# Fitting a nanobody to RsfS

How can a binder cover exposed aromatic and aliphatic side chains while satisfying the acids and backbone polar groups among them? This site on the ribosomal silencing factor RsfS from Spirochaetota poses that problem across helices, strands and loops.

Target sequence: MKRAALALAEEISSHKGENTVLIDLTGKSSWTDYFLISTVNSLGHLKGMVRNVKERLAELGVELLQRHKRIGEDGWELIDCGFLVIHLMTKEMRDFYDLERLWFEGDVIFRE

Starting nanobody: QVQLVESGGGLVQAGGSLRLSCAASGSISRIYVMGWYRQAPGKERELVAAINLRKDKTYYADSVKGRFTISRDNAKNTVYLQMNSLKPEDTAVYYCAATFPGGKEFYWGQGTQVTVSS

Predicted starting complex, target first:
Amino acid sequence: MKRAALALAEEISSHKGENTVLIDLTGKSSWTDYFLISTVNSLGHLKGMVRNVKERLAELGVELLQRHKRIGEDGWELIDCGFLVIHLMTKEMRDFYDLERLWFEGDVIFRE
Amino acid sequence: QVQLVESGGGLVQAGGSLRLSCAASGSISRIYVMGWYRQAPGKERELVAAINLRKDKTYYADSVKGRFTISRDNAKNTVYLQMNSLKPEDTAVYYCAATFPGGKEFYWGQGTQVTVSS
């Protein structure tokens, strides 16, 4: 599970996700084991990144739950794998929500 | 769980104003963000305005900046959307939303219709 989370962080960073952060929450959260967040620079980049992430998860044999949570176009996509949650956000949305602050007790295991 | 009740929608002439209210009740202590989405017929629901209850920060979609103001009354667990200089393009069902920390999980109100006539 940790290896898959790291692979996704590398995938996102390699596709120009900015400020990609992976937090290990194992034993510290009932929500998930890994929290992954990255910044995209446009809605087009967001759509392309969602596709890349879903393809990479399929290669790793990871089941997706994200398709059940379409709310609308707002510069924020969540991809929920159960053990891993992936937030792809525009800078404005990321700064507004400040989700990383919720997990200050987690261990950062990837940052680019 | 969390219940959200919107009020204040209606019919208004272009250039007019409306004030929407959203009262939250139930298990509300962990709500992180409250805001307003809108959905016009045949379109996706879109984020209009939101307030981060922990940081007292606001967000506005570009289409409403300078015309709409979101605010809150913590004593009443209520969020308001003041909508000024309304345009026909603002016609939609307006939904109050509350976000629980840790994910993109939303609690929704029933919606209130806003109709702006020219």

All structures and binding outcomes here are computed, not measured. Numbering is sequential along each chain, without an antibody scheme. Residues are the binder's unless marked as the target's, and each variant is built on the best design so far, the parent.

## R54F, Y59K and P101W

What follows from R54F and Y59K in CDR2 with P101W in CDR3?

Predicted affinity falls. In the parent, Y59 lies against target E92, M93 and F96, while P101 rests on target L102 and R54 grazes it. The variant has no reliable pose. Losing the tyrosine ring may matter, but the three effects cannot be separated.

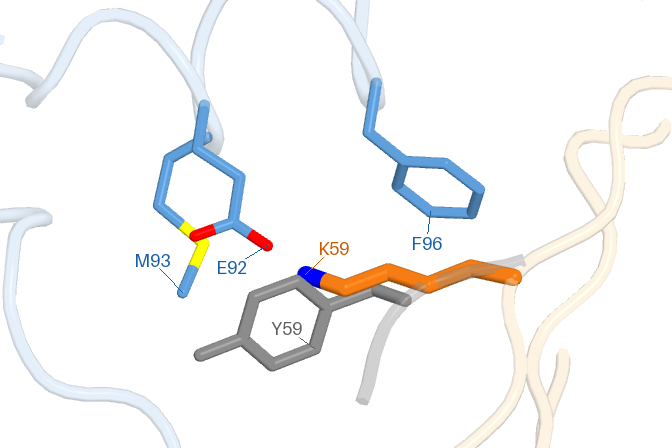
Y59K beside target E92, M93 and F96, with the old side chain gray, the new one orange and target residues blue. These views use one predicted model apiece and draw its polar contacts as dashes; the description keeps to bonds found in a majority of the models.

## R54S, Y59R and T99K

How does the starting design respond to R54S, Y59R and T99K?

The variant scores below it and cannot be placed with confidence. The parent's R54 and CDR3 residue T99 only brush target L102 and Y97, respectively. The likelier cost is at 59, where flexible, charged arginine may poorly replace a flat ring.

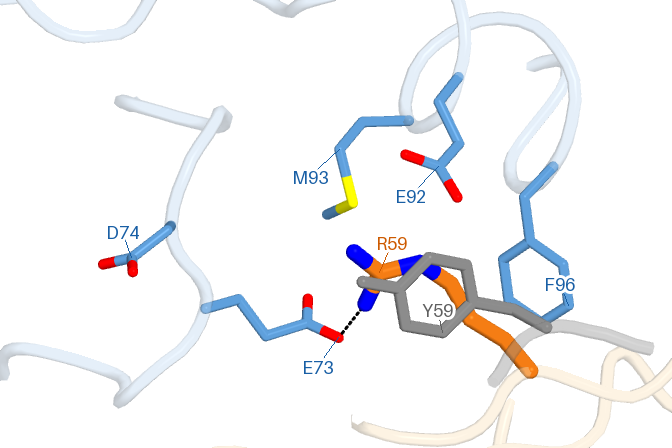
Y59R with target E73, D74, E92, M93 and F96.

## Y32W

What does Y32W, a larger ring in CDR1, do?

Predicted affinity holds about level, and the parent stays. Y32 hydrogen-bonds to the backbone of target Y97 and D98 and leans on target Y97 and L102. Tryptophan keeps the first bond and the L102 contact, suggesting some freedom in ring shape.

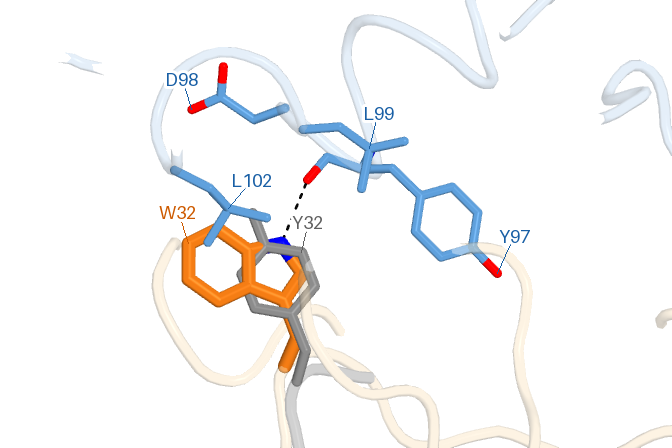
Y32W near target Y97, D98, L99 and L102.

## K104Y and F106V

How do the CDR3 substitutions K104Y and F106V fare?

The variant scores about even and is not kept. K104 forms a salt bridge with target D74, bonds to the backbone of target W76, and lies against target W76 and L78. Tyrosine instead covers target W31, L78 and V85. F106 contacts target I71 and W76, whereas valine merely skims target R70. Framework Y37 gains a hydrogen bond to target E73 as L47 leaves target M93, so gains and losses may cancel.

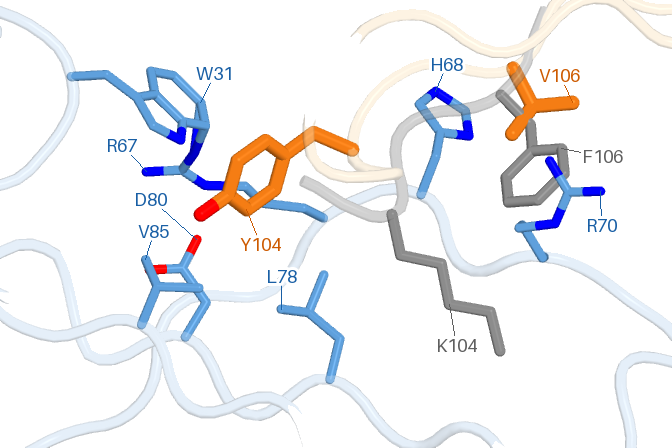
K104Y and F106V among target W31, R70, L78 and V85.

## I51L and N52F

What happens with I51L and N52F in CDR2?

The modelled interface deteriorates, leaving no dependable pose. I51 hardly reaches target F96, but N52 both rests against that residue and hydrogen-bonds to its backbone. Phenylalanine's bulkier side chain cannot make this bond, a plausible cause.

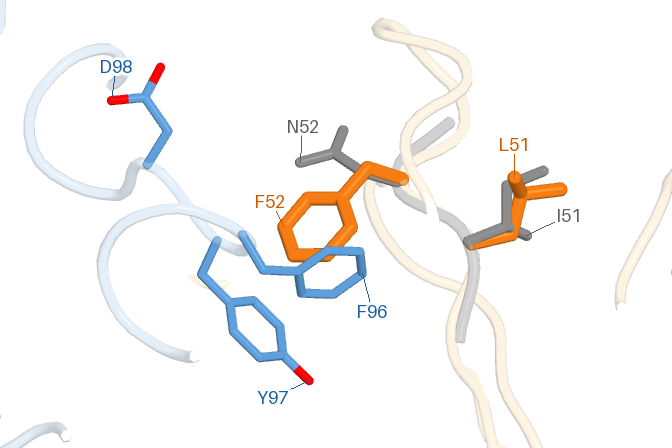
I51L and N52F laid onto the parent's pose, with target F96, Y97 and D98.

## Y59A

What is the effect of Y59A alone?

Predicted affinity falls, and the binding geometry becomes uncertain. A methyl group cannot span target E92, M93 and F96 as tyrosine does, so this single substitution suggests that the ring's broad contact matters.

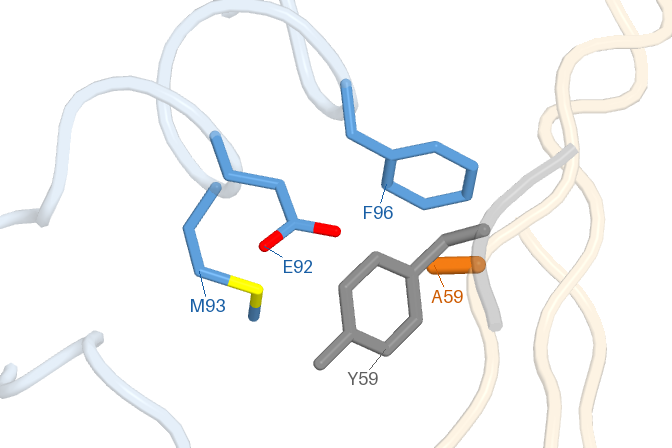
Y59A facing target E92, M93 and F96.

## N52V, P101I and G103M

Where do three hydrophobic substitutions, N52V, P101I and G103M, leave the design?

It scores below the parent, with no trustworthy placement. Valine cannot reproduce N52's bond to the backbone of target F96. Isoleucine replaces the rigid proline on target L102, and methionine adds bulk where glycine grazes target W76 and L78. Any of these could contribute.

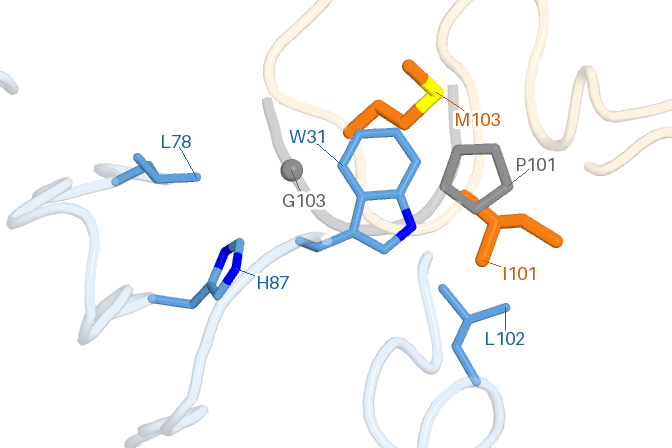
P101I and G103M laid onto the parent's pose, with target W31, L78, H87 and L102.

## Y32F and K55S

What comes of pairing Y32F in CDR1 with K55S in CDR2?

Predicted affinity rises, and this variant becomes the parent. F32 keeps target L102 but gives up tyrosine's backbone bonds, while S55 loses lysine's packing and salt bridge with target D98. Those losses do not explain the gain. Two new hydrogen bonds might: N52 reaches the backbone of target Y97, and the G102 backbone reaches target H87.

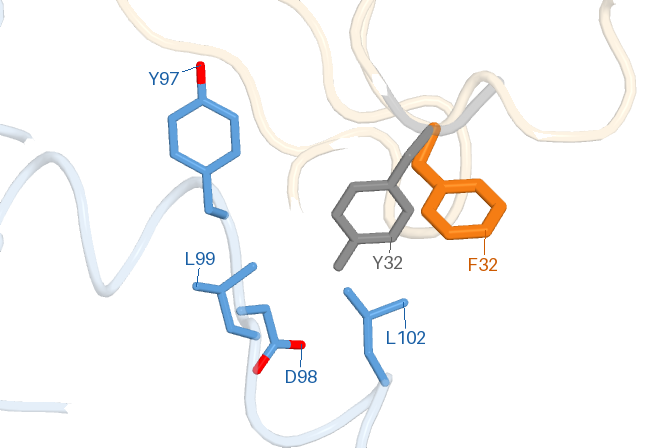
Y32F beside target Y97, D98, L99 and L102.

## A50M and N52F

How does this parent take A50M and N52F in CDR2?

The modelled interface deteriorates sharply, and no clear pose emerges. A50 and N52 both sit against target F96, so larger side chains may crowd it. Phenylalanine also forfeits the bonds to the backbone of target F96 and Y97.

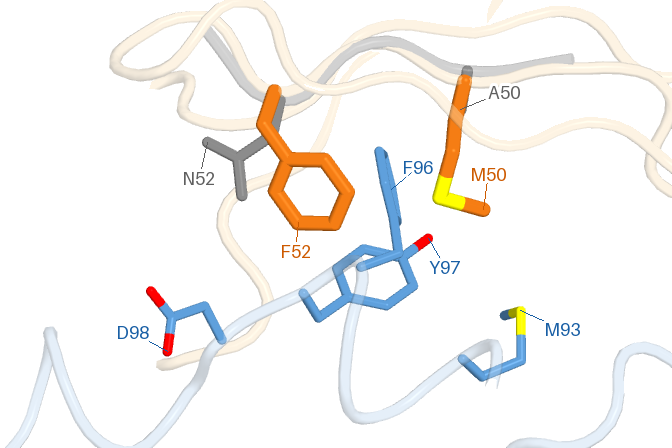
A50M and N52F laid onto the parent's pose, with target M93, F96, Y97 and D98.

## G102N

What does G102N do in CDR3?

The variant scores below the parent. Glycine's backbone bond to target H87 gives way to faint contacts with target W31, L78 and H87. K104 leaves target D74 and W76 for a salt bridge with target D80, and R54 settles on target L102. Adding a side chain seems to rearrange the loop unfavorably.

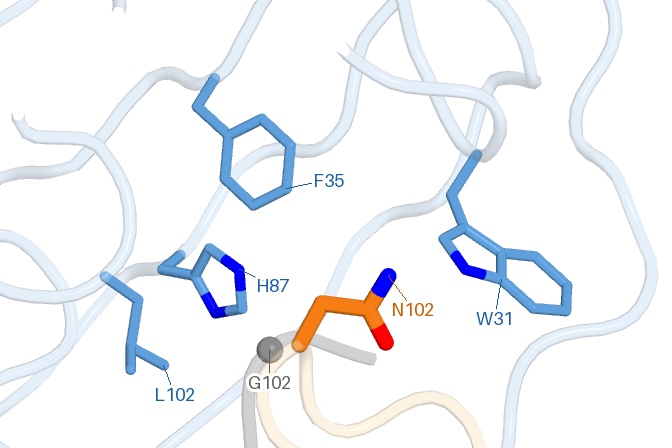
G102N among target W31, F35, H87 and L102.

## T58I, K104I and F106R

What results from T58I in CDR2 with K104I and F106R in CDR3?

The modelled interface improves, and all three are carried forward. R106 exchanges phenylalanine's contacts with target I71 and W76 for a salt bridge to target E73. Framework Y37 and L47 also close on that glutamate, Y37 with a hydrogen bond, while W108 leaves target I71. I104 loses lysine's polar contacts and only brushes target L78, and position 58 remains marginal. Engaging target E73 plausibly outweighs the losses.

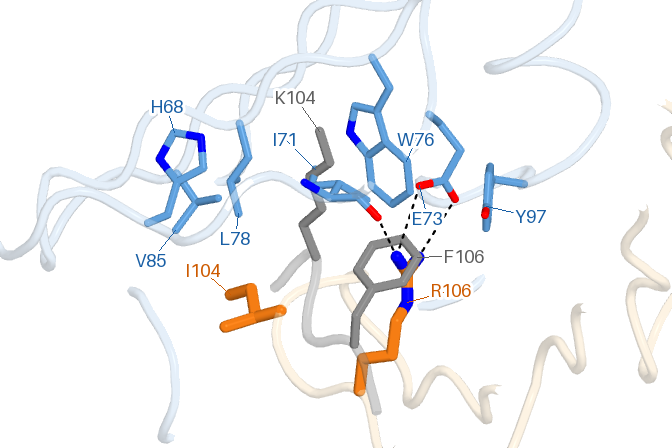
K104I and F106R with target I71, E73, W76, L78 and Y97.

## F32M, Y59Q and R106K

How do F32M, Y59Q and R106K, one in each CDR, compare with the parent?

Predicted affinity falls steeply, and the pose is unresolved. Two rings disappear: F32, now against target Y97, L99 and L102, and Y59, against target E92, M93 and F96. Lysine retains the charge that pairs with target E73, so the rings are the likelier explanation.

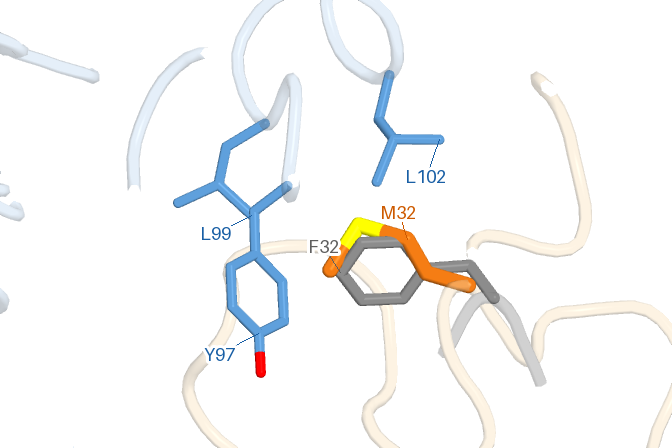
F32M near target Y97, L99 and L102.

## N52Y, R54Y and G102S

What about N52Y, R54Y and G102S together?

This variant scores far below the parent and lacks a credible pose. It alters N52, bonded to the backbone of target F96 and Y97; R54, resting on target L102; and G102, bonded to target H87. Larger or differently shaped side chains may disturb several contacts at once.

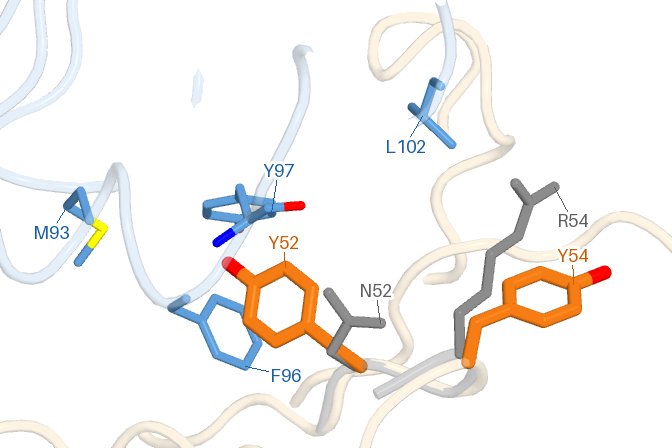
N52Y and R54Y laid onto the parent's pose, with target M93, F96, Y97 and L102.

## R106F

What happens when R106F restores the starting residue?

Predicted affinity falls. Phenylalanine lies against target R70, but the salt bridge to target E73 disappears, as does Y37's packing there. New contacts of I104 with target R67 and W108 with target I71 apparently fail to compensate. This isolates a preference for arginine over phenylalanine in this parent.

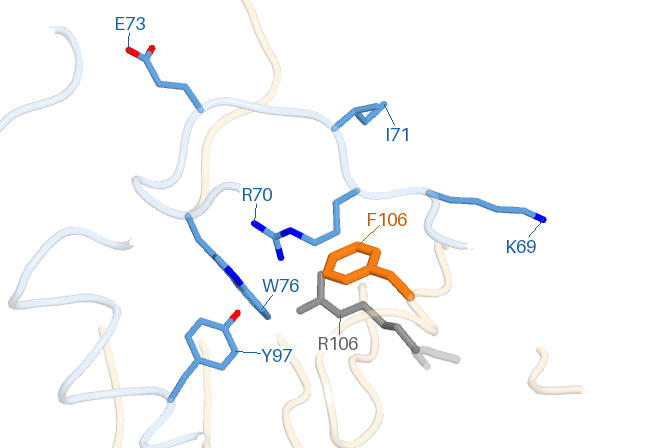
R106F among target R70, I71, E73, W76 and Y97.

## N52S, I58Q and P101D

How do the polar substitutions N52S, I58Q and P101D fare?

The modelled interface deteriorates greatly. Serine loses N52's bonds to the backbone of target F96 and Y97, perhaps because it is too short. Aspartate scarcely meets target L102, a nonpolar surface that proline covers. Position 58 only grazes target F96 either way.

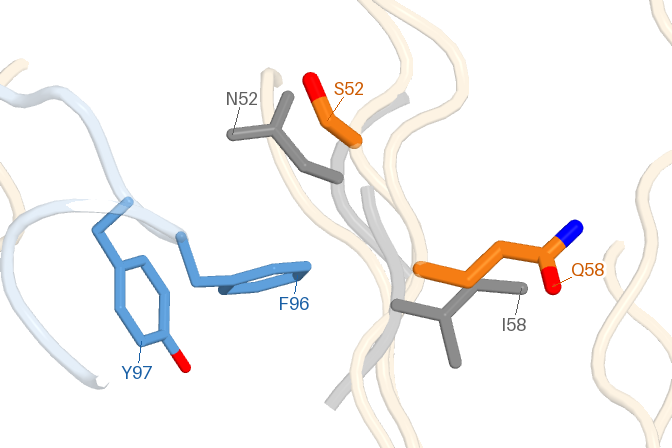
N52S and I58Q beside target F96 and Y97.

## I51Y and N52L

What do I51Y and N52L do to CDR2?

The variant scores far below the parent, with no convincing placement. I51 has little target contact to lose, though tyrosine could disturb the loop. Leucine approximates asparagine's size but cannot bond to the backbone of target F96 and Y97, suggesting that size alone is insufficient.

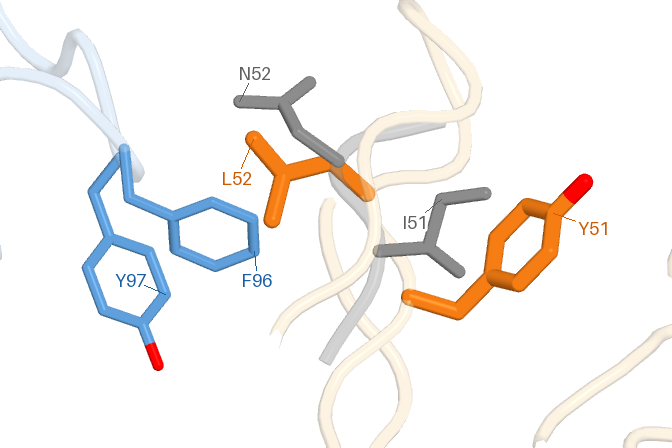
I51Y and N52L beside target F96 and Y97.

## G103A

What does one added methyl group, G103A, do in CDR3?

Predicted affinity rises, and the substitution is kept. Glycine brushes target W76, whereas alanine lightly meets target W31, H68 and L78, and neighboring I104 gains packing against target I71. Such light contacts explain little, so alanine may act by steadying the loop.

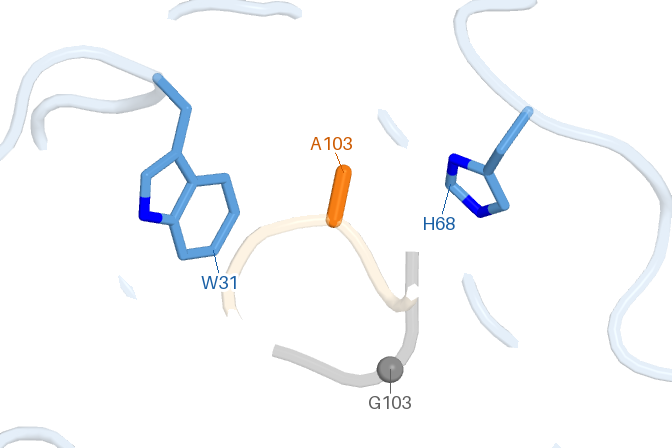
G103A with target W31 and H68, the old binder laid onto the new pose.

## Y32F, K55S, T58I, G103A, K104I and F106R together

The best design carries these six substitutions and scores far above the start, with a confidently predicted interface.

Final sequence: QVQLVESGGGLVQAGGSLRLSCAASGSISRIFVMGWYRQAPGKERELVAAINLRSDKIYYADSVKGRFTISRDNAKNTVYLQMNSLKPEDTAVYYCAATFPGAIERYWGQGTQVTVSS

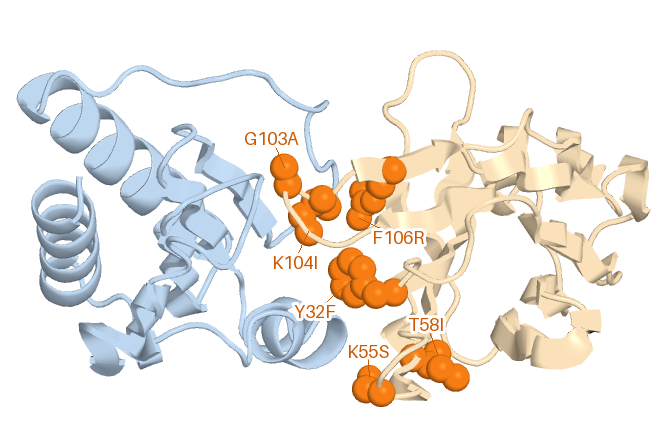
The whole final complex, target pale blue and binder pale orange, with side chains that differ from the start as orange spheres.

## What does this target want from a binder?

The predictions favor surrounding target F96 with V33, a small A50, N52, K57 and an aromatic Y59. Asparagine at 52 appears to have the right reach for the target backbone. Every variant replacing N52 or Y59 scores lower, although only Y59 is changed alone.

Around target L102, they favor packing by R54, P101 and a ring at 32, which needs no hydroxyl. In CDR3, they favor glycine at 102, alanine at 103 and arginine at 106. In the final model, R106 joins Y37 and L47 around target E73 and hydrogen-bonds to target Y97 and the backbone of target I71. Position 104 can be hydrophobic, with isoleucine lying against target I71, W76 and H87.

The starting salt bridges from 55 and 104 appear dispensable. The predictions argue against losing the amide at 52, the ring at 59 or the positive charge at 106, and against enlarging 102.